Client: The target is a peptidase inhibitor family I36 protein from Glycomyces.
Target sequence: MAVLLAAGALALPSPATAGGVNYTMSCDDWWSGVSTTNGDDYGETVRWRSRFTSCGEHYAWVNVYYSNSSGSGSTGKKRSTTAATVGNQVTVRFYRNGVDKSWHSGCSSGCHTEWTYA
Starting binder, the first reference: DDDDRRLEVTPNVRRDGRLVATVEIEQDDPDADDPGRIRSVRVRTPDGERTYDPADFAGFTADEVVARVLA

Structure prediction before any mutation:
Amino acid sequence: MAVLLAAGALALPSPATAGGVNYTMSCDDWWSGVSTTNGDDYGETVRWRSRFTSCGEHYAWVNVYYSNSSGSGSTGKKRSTTAATVGNQVTVRFYRNGVDKSWHSGCSSGCHTEWTYA
Amino acid sequence: DDDDRRLEVTPNVRRDGRLVATVEIEQDDPDADDPGRIRSVRVRTPDGERTYDPADFAGFTADEVVARVLA
């Protein structure tokens, strides 16, 4: 039954997690993502540039999915500033009422992505 | 009740392994045609903190703000 193998294989690199995720990049930077409705409503991605990084310059991004009295949808990708120097940390946070989940990456294209759920 | 739509971006800038600045930027929701109004800019260095007048950044993207305050 190829469905179980395909589902397992497809799910392993990017499992959905409640509250938050962390990911270490093969080029030695790392990033985290979180969705929350506790206090303020937002999705957030933080990227740390390692002092040993072989990563290129990137920005982090977050795409927030929401449902509230104004409607439902997604915000589109909202990006950080570019991580330009060794040891840079960049944070991008987008506030929106009624966060359901958010989609994250610490890198601008062709990258590992993760979902978080509020 | 107004829908809360705002972006916060916060780069920590290092040179030669030493933290030289933290730049905290809050802005209205940017899109393809509008970078979003800058609401606040604060810069912390080892020597202290400076808060900038957001009117000085009319039309700036967050990357342009960083370039200006670190120039």
Structures and binding effects alike are computed from modelled complexes, not measured. How does the mutant D3W, D4N, R6W, V13H compare with the reference?

Consultant: It is a much poorer predicted binder, so the reference stays. In the binder's N-terminal loop, D3 forms a salt bridge with target R96 and bonds to the backbone of target N97, while D4 pairs backbone to backbone with R96. In the first strand, R6 pairs with and covers target Y95, and V13 only grazes target N88. With all four changed, the model finds no reliable placement. Tryptophan at 3 lacks the negative charge that suits R96, a likely cost, but the four effects can't be separated.

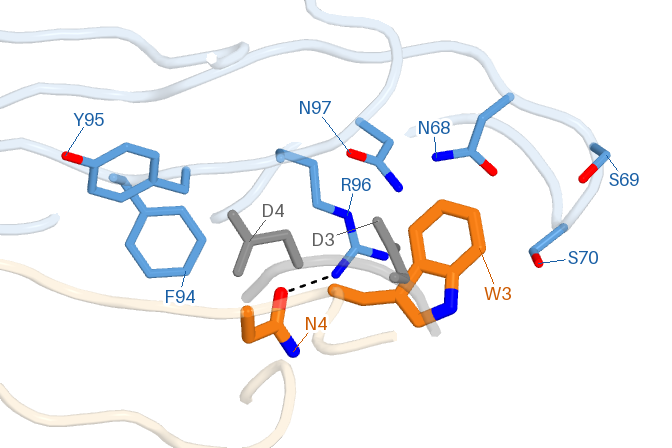
Close-up of D3W and D4N, with old side chains gray, new ones orange and target residues, including R96 and N97, blue. Only one of the repeated predictions is pictured each time, with dashes for its possible hydrogen bonds; only those that persist from model to model count as bonds in the text.

Client: What about D4Q, R5Y, R6M and V66Y together?

Consultant: The substitutions are computed to be strongly unfavorable, and the reference is kept. Binder R5 lies against target R96 despite their like charges, and V66, in the helix, lightly touches target T81. The mutant has no dependable pose. D4 and R6 pair with the target through their backbones, which new side chains need not disrupt, so the contacts leave the size of the loss unexplained.

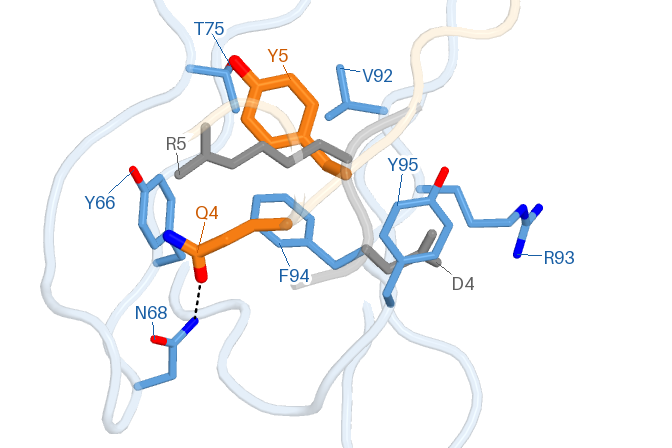
Close-up of D4Q and R5Y near target Y95 and R96.

Client: And D4Y, L7I and R14P?

Consultant: The modelled interaction gets much weaker, leaving the reference unchanged. L7, in the first strand, rests on target F94. Further along, R14's side chain bonds to the backbone of target G87, and its own backbone bonds to target N88. None of this is reliably modelled in the mutant. Proline has no backbone NH and often sits badly in a strand, so R14P is a suspect, though not an isolated one.

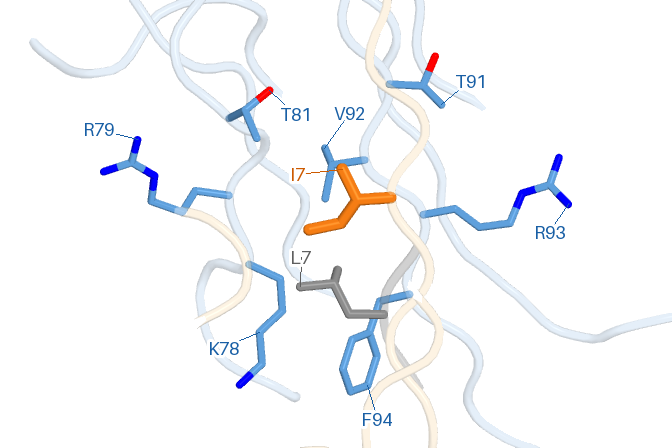
Close-up of L7I near target V92 and F94, with the mutant laid onto the earlier pose.

Client: Next, E8K, V13T and R14G, all in the first strand.

Consultant: This is a much poorer predicted binder, and the reference stands. E8 pairs by backbone with target R93, and its side chain bonds to target Y95. R14 covers target G87, whereas V13 contributes little. The mutant's interface can't be placed with confidence. Glycine has no side chain with which to cover G87, which may contribute, but the trio doesn't show which substitution matters most.

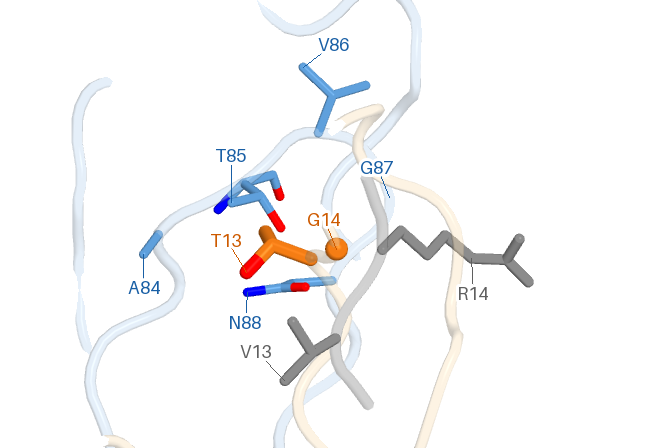
Close-up of R14G and V13T near target G87 and N88, with the mutant laid onto the earlier pose.

Client: How does L7I fare alongside R14M and D63T?

Consultant: Much worse by prediction, so the reference isn't replaced. Besides the contacts of L7 and R14, this mutant alters D63 in the helix, which forms a salt bridge with target R79, covers target T81 and bonds to the backbone of target T82. The new pose is unreliable. Threonine is uncharged and can't keep the salt bridge to R79, a plausible part of the loss, but the other two substitutions may share it.

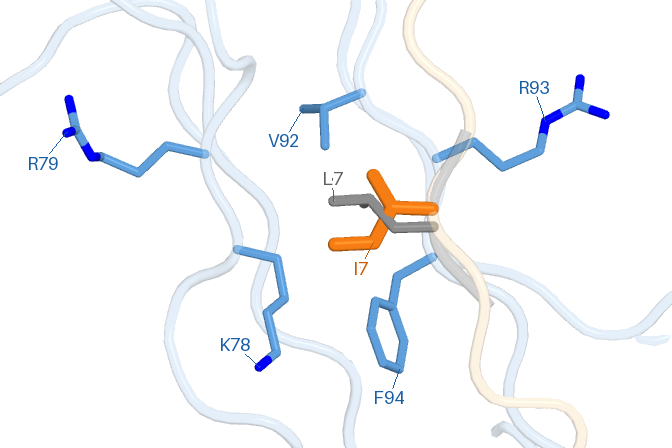
Close-up of L7I near target K78, V92 and F94.

Client: Now a single substitution, T10I, in the middle of the first strand?

Consultant: It is computed to be strongly unfavorable here, and the reference stays. T10 pairs backbone to backbone with target T91; I10 loses that pairing and lies on target T82 instead. The whole pose shifts: R5 now pairs with target Y95, R6 moves onto target F94, and both D3 and D4 lose their contacts with target R96. The lost salt bridge at D3 is a likely cost, but why isoleucine triggers the shift is unclear.

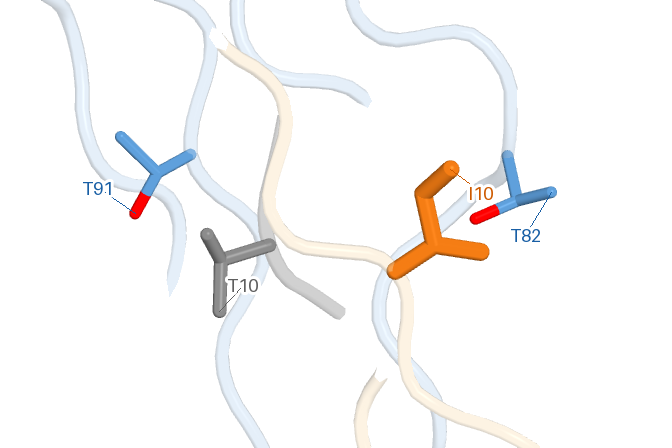
Close-up of T10I near target T82 and T91.

Client: And L7M alone?

Consultant: The modelled interaction gets much weaker, so the reference is retained. M7 still covers target F94 and also reaches target K78 and V92, but D4 loses its backbone pairing with target R96. Methionine is nonpolar like leucine, so the contacts don't account for so large a drop.

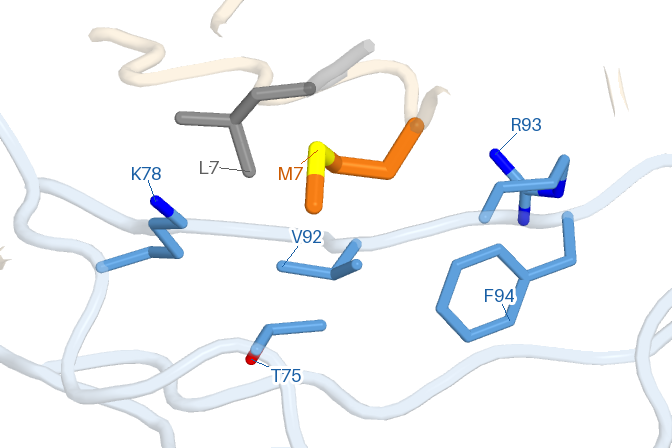
Close-up of L7M near target K78, V92 and F94, with the old binder laid onto the new pose.

Client: What if that leucine becomes glutamine, L7Q?

Consultant: L7Q is a much poorer predicted binder, and the reference remains. L7's contact with target F94 gives way to a pose the model can't fix with confidence. Here the substitution stands alone, and the probable reason is polarity: glutamine's amide suits the aromatic F94 less well than a nonpolar side chain.

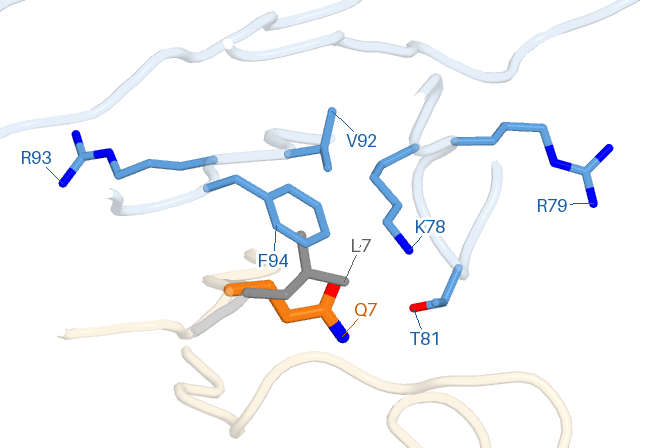
Close-up of L7Q near target V92 and F94.

Client: Try L7W with P11H and D63Q.

Consultant: Those are computed to be strongly unfavorable together, so the reference holds. L7 sits on target F94, P11 in the same strand covers target T81, and D63 has its salt bridge with target R79. No trustworthy arrangement replaces them. Glutamine at 63 is neutral and gives up the charge facing R79, which may hurt, but the share of each substitution is unknown.

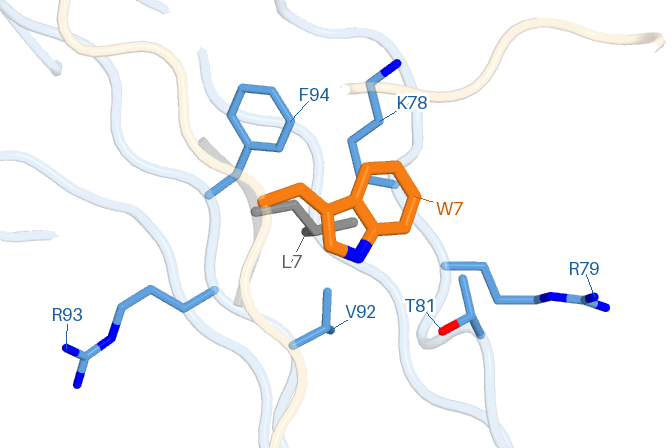
Close-up of L7W near target K78, V92 and F94.

Client: And D3N, L7D and E8P?

Consultant: The prediction is much weaker binding, with no change of reference. The mutant disturbs D3's salt bridge with target R96, L7's packing on target F94, and E8's contacts with target R93 and Y95. Its pose is uncertain. A charged aspartate is probably a poor partner for F94, but the neutral D3N and the proline at 8 could matter as much.

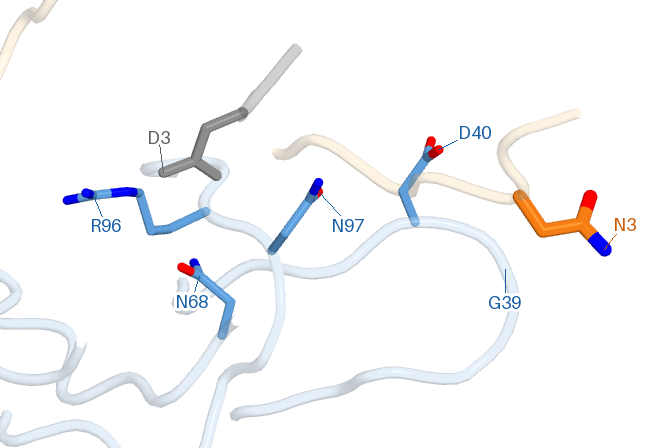
Close-up of D3N near target N68, R96 and N97, with the mutant laid onto the earlier pose.

Client: D29E keeps the charge in a binder loop. Does it matter?

Consultant: Yes: D29E alone is a much poorer predicted binder, and the reference stays. D29 forms a salt bridge with target K78 and touches target F94. E29 keeps both contacts and adds a salt bridge with target R96, while A62 gains contact with target T81. However, D3 loses its salt bridge with R96, and D4 its backbone pairing there. The longer glutamate may compete with D3 for R96.

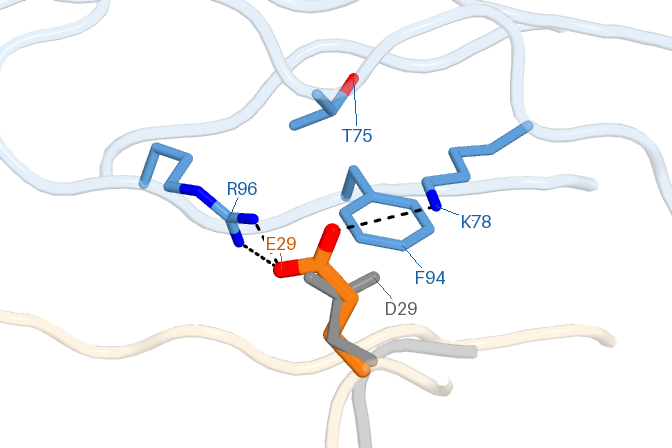
Close-up of D29E near target K78, F94 and R96.

Client: What of P11Y, E26D and P35G?

Consultant: This mutant is a better predicted binder and becomes the new reference. P11 covered target T81; Y11 hydrogen-bonds to T81 and packs on target V90. Positions 26, in the second strand, and 35, in a loop, touch nothing on the target before or after. D31 gains a salt bridge with target K78, while P30 loses its backbone bond there and D63 its links to target R79 and T82. Tyrosine's ring and hydroxyl plausibly help, though the three substitutions weren't separated.

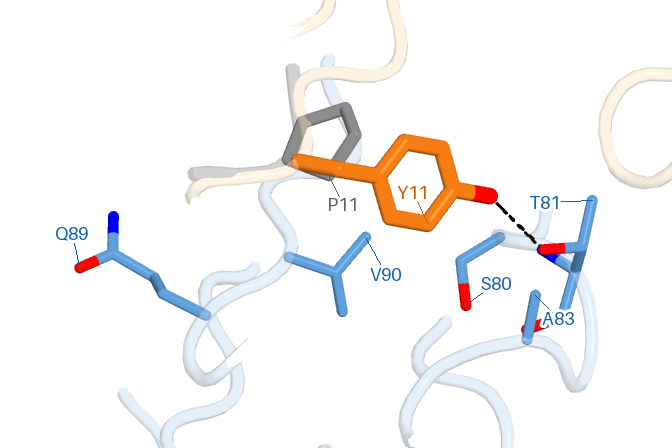
Close-up of P11Y near target T81 and V90, with the old binder laid onto the new pose.

Client: From that reference, R14F?

Consultant: The modelled interaction gets stronger, and R14F is carried forward. In this reference R14 only grazes target N88. F14 packs on target W48 and G87, and its backbone bonds to N88. Nearby, Y11 swaps its bond with target T81 for one with N88, R5 gains contact with target F94, and N12 loses packing on target Q89. The aromatic ring likely finds a good partner in W48, and here the gain belongs to one substitution.

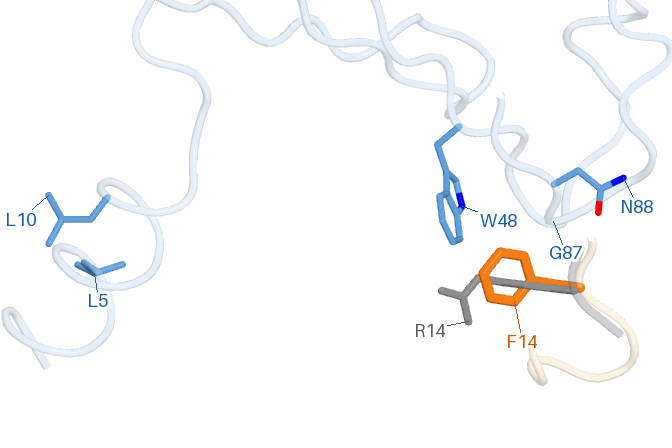
Close-up of R14F near target W48, G87 and N88.

Client: Now D2P, E8R, V9I and T10I?

Consultant: Together they are computed to be favorable, giving a new reference. P2 keeps the loop's backbone bond to target N97. R8 keeps the backbone pairing with target R93 but swaps E8's salt bridge for a like charge, and loses contact with target Y95. I9 covers target S80, T81 and V92, where V9 met only S80. I10 keeps the pairing with target T91 and packs on it, unlike in the earlier T10I mutant. R5 leaves target F94, and D63 leaves S80. The larger nonpolar side chains may outweigh these losses, but no single substitution earns the credit.

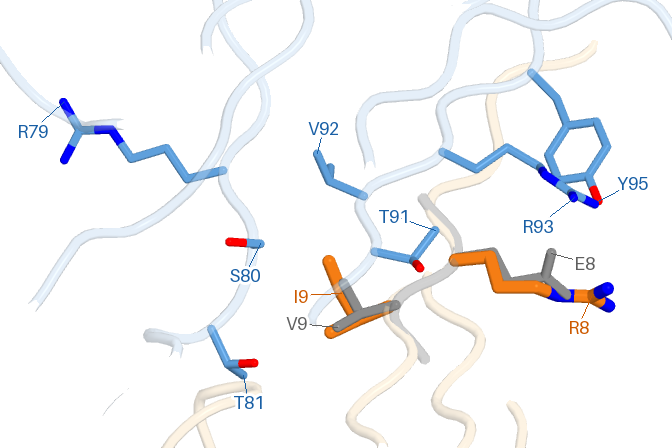
Close-up of E8R and V9I near target T81, V92 and R93.

Client: And R15L, at the end of that strand?

Consultant: It makes no real difference to predicted binding, so the reference stays. Neither R15 nor L15 has a steady contact with the target, which fits the flat result.

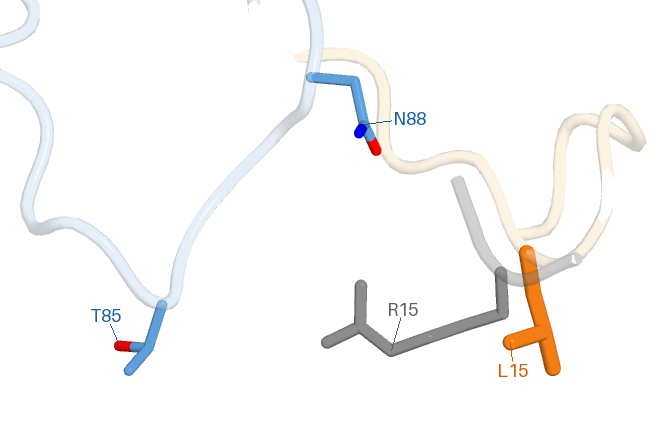
Close-up of R15L near target T85 and N88.

Client: How about D1L, R5G, Y11L and D29I?

Consultant: The mutant is a poorer predicted binder, and the reference is kept. L11 only brushes target N88 and V90, where Y11 bonded to N88 and packed on both. G5 barely meets target R96. I29 still covers target F94 but loses the salt bridge with target K78, as does D31, and D3 loses its contacts with target N68 and R96. D1 had little contact to lose. Losing charge opposite K78 is a likely cost, but the blame is shared.

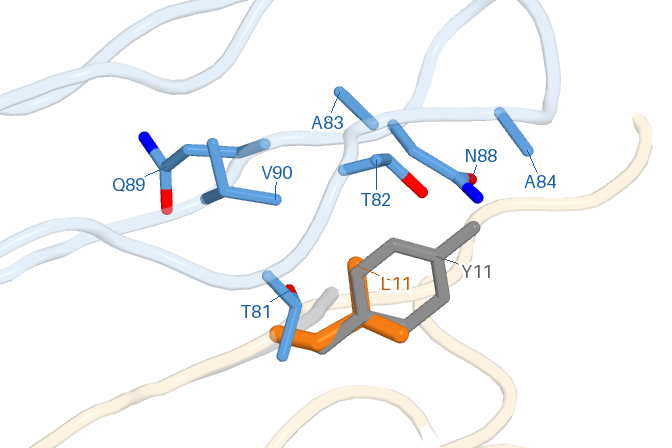
Close-up of Y11L near target N88, Q89 and V90.

Client: L7I again, this time alone?

Consultant: Predicted binding is about level with the reference, which stays. I7 still covers target F94 and also reaches target K78 and V92. Isoleucine and leucine are similar in size and both nonpolar, which probably explains the tie. The earlier losses that included L7I came in company and from another reference.

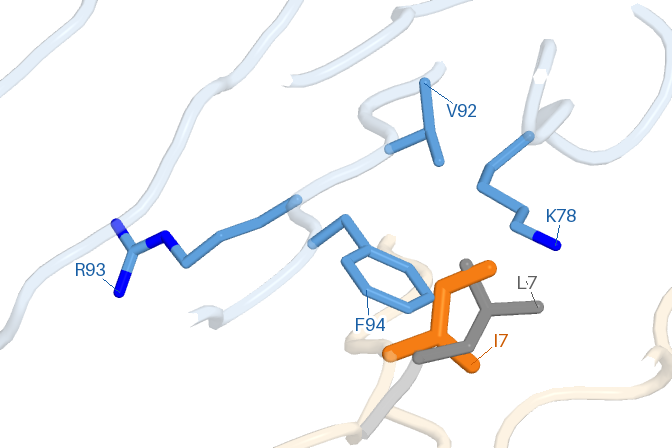
Close-up of L7I near target K78, V92 and F94.

Client: And P2L, R6E and D31S?

Consultant: The modelled interaction gets much weaker, so the reference stands. L2 loses the backbone bond to target N97. E6 keeps its backbone pairing with target Y95 but no longer covers it. S31 offers target K78 a hydrogen bond in place of a salt bridge, and D3 loses its contacts with target N68 and R96. Fewer charge pairs probably contribute, though the three substitutions can't be ranked.

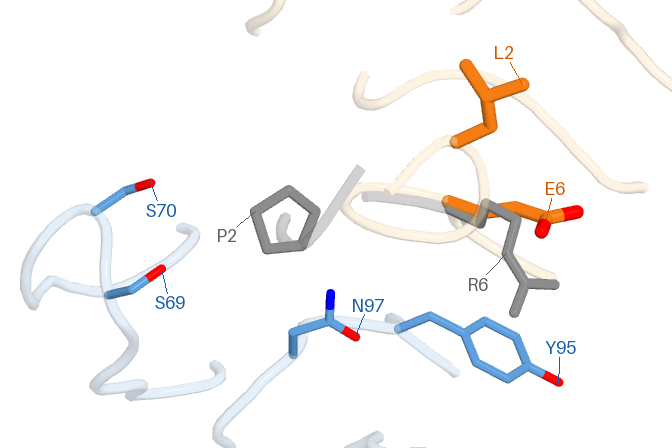
Close-up of R6E and P2L near target Y95 and N97.

Client: Which design is the overall best?

Consultant: The mutant that added D2P, E8R, V9I and T10I, on top of P11Y, E26D, P35G and R14F. It is a far better predicted binder than the starting design.
Final binder: DPDDRRLRIIYNVFRDGRLVATVEIDQDDPDADDGGRIRSVRVRTPDGERTYDPADFAGFTADEVVARVLA

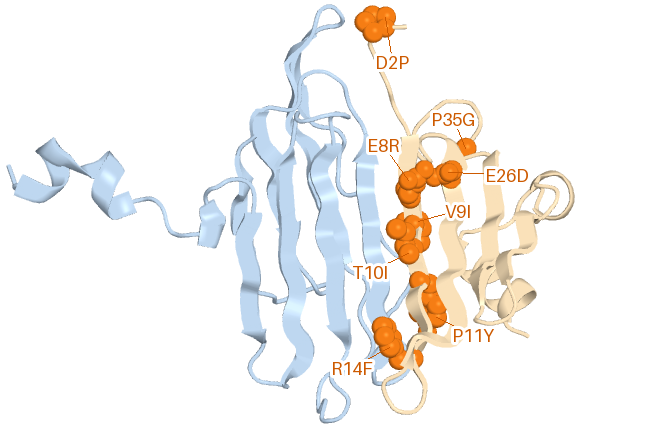
The whole final complex, target pale blue and binder pale orange, with side chains that differ from the start as orange spheres.

Client: So what does this target want from a binder?

Consultant: The predictions favor a first strand whose backbone pairs with target Y95, R93, T91 and Q89 through binder positions 6, 8, 10 and 12. Position 7 wants leucine or isoleucine against target F94; glutamine alone is strongly unfavorable, and so, less explicably, is methionine. Position 14 favors phenylalanine, beside target G87 and N88. Tyrosine at 11 and isoleucine at 9 and 10 look useful, but only in combinations, and T10I fails alone in the starting design.

Around the strand, acids suit the target's positive patches: D3 at R96, and D29 and D31 at K78. Length matters too, since D29E is much poorer despite keeping its charge. Avoid losing these acids, although the mutants that neutralize them also carry other substitutions. Arginine at 8 is tolerated within a better mutant, not shown to help. Position 15, which touches nothing, is free to vary, at least to leucine.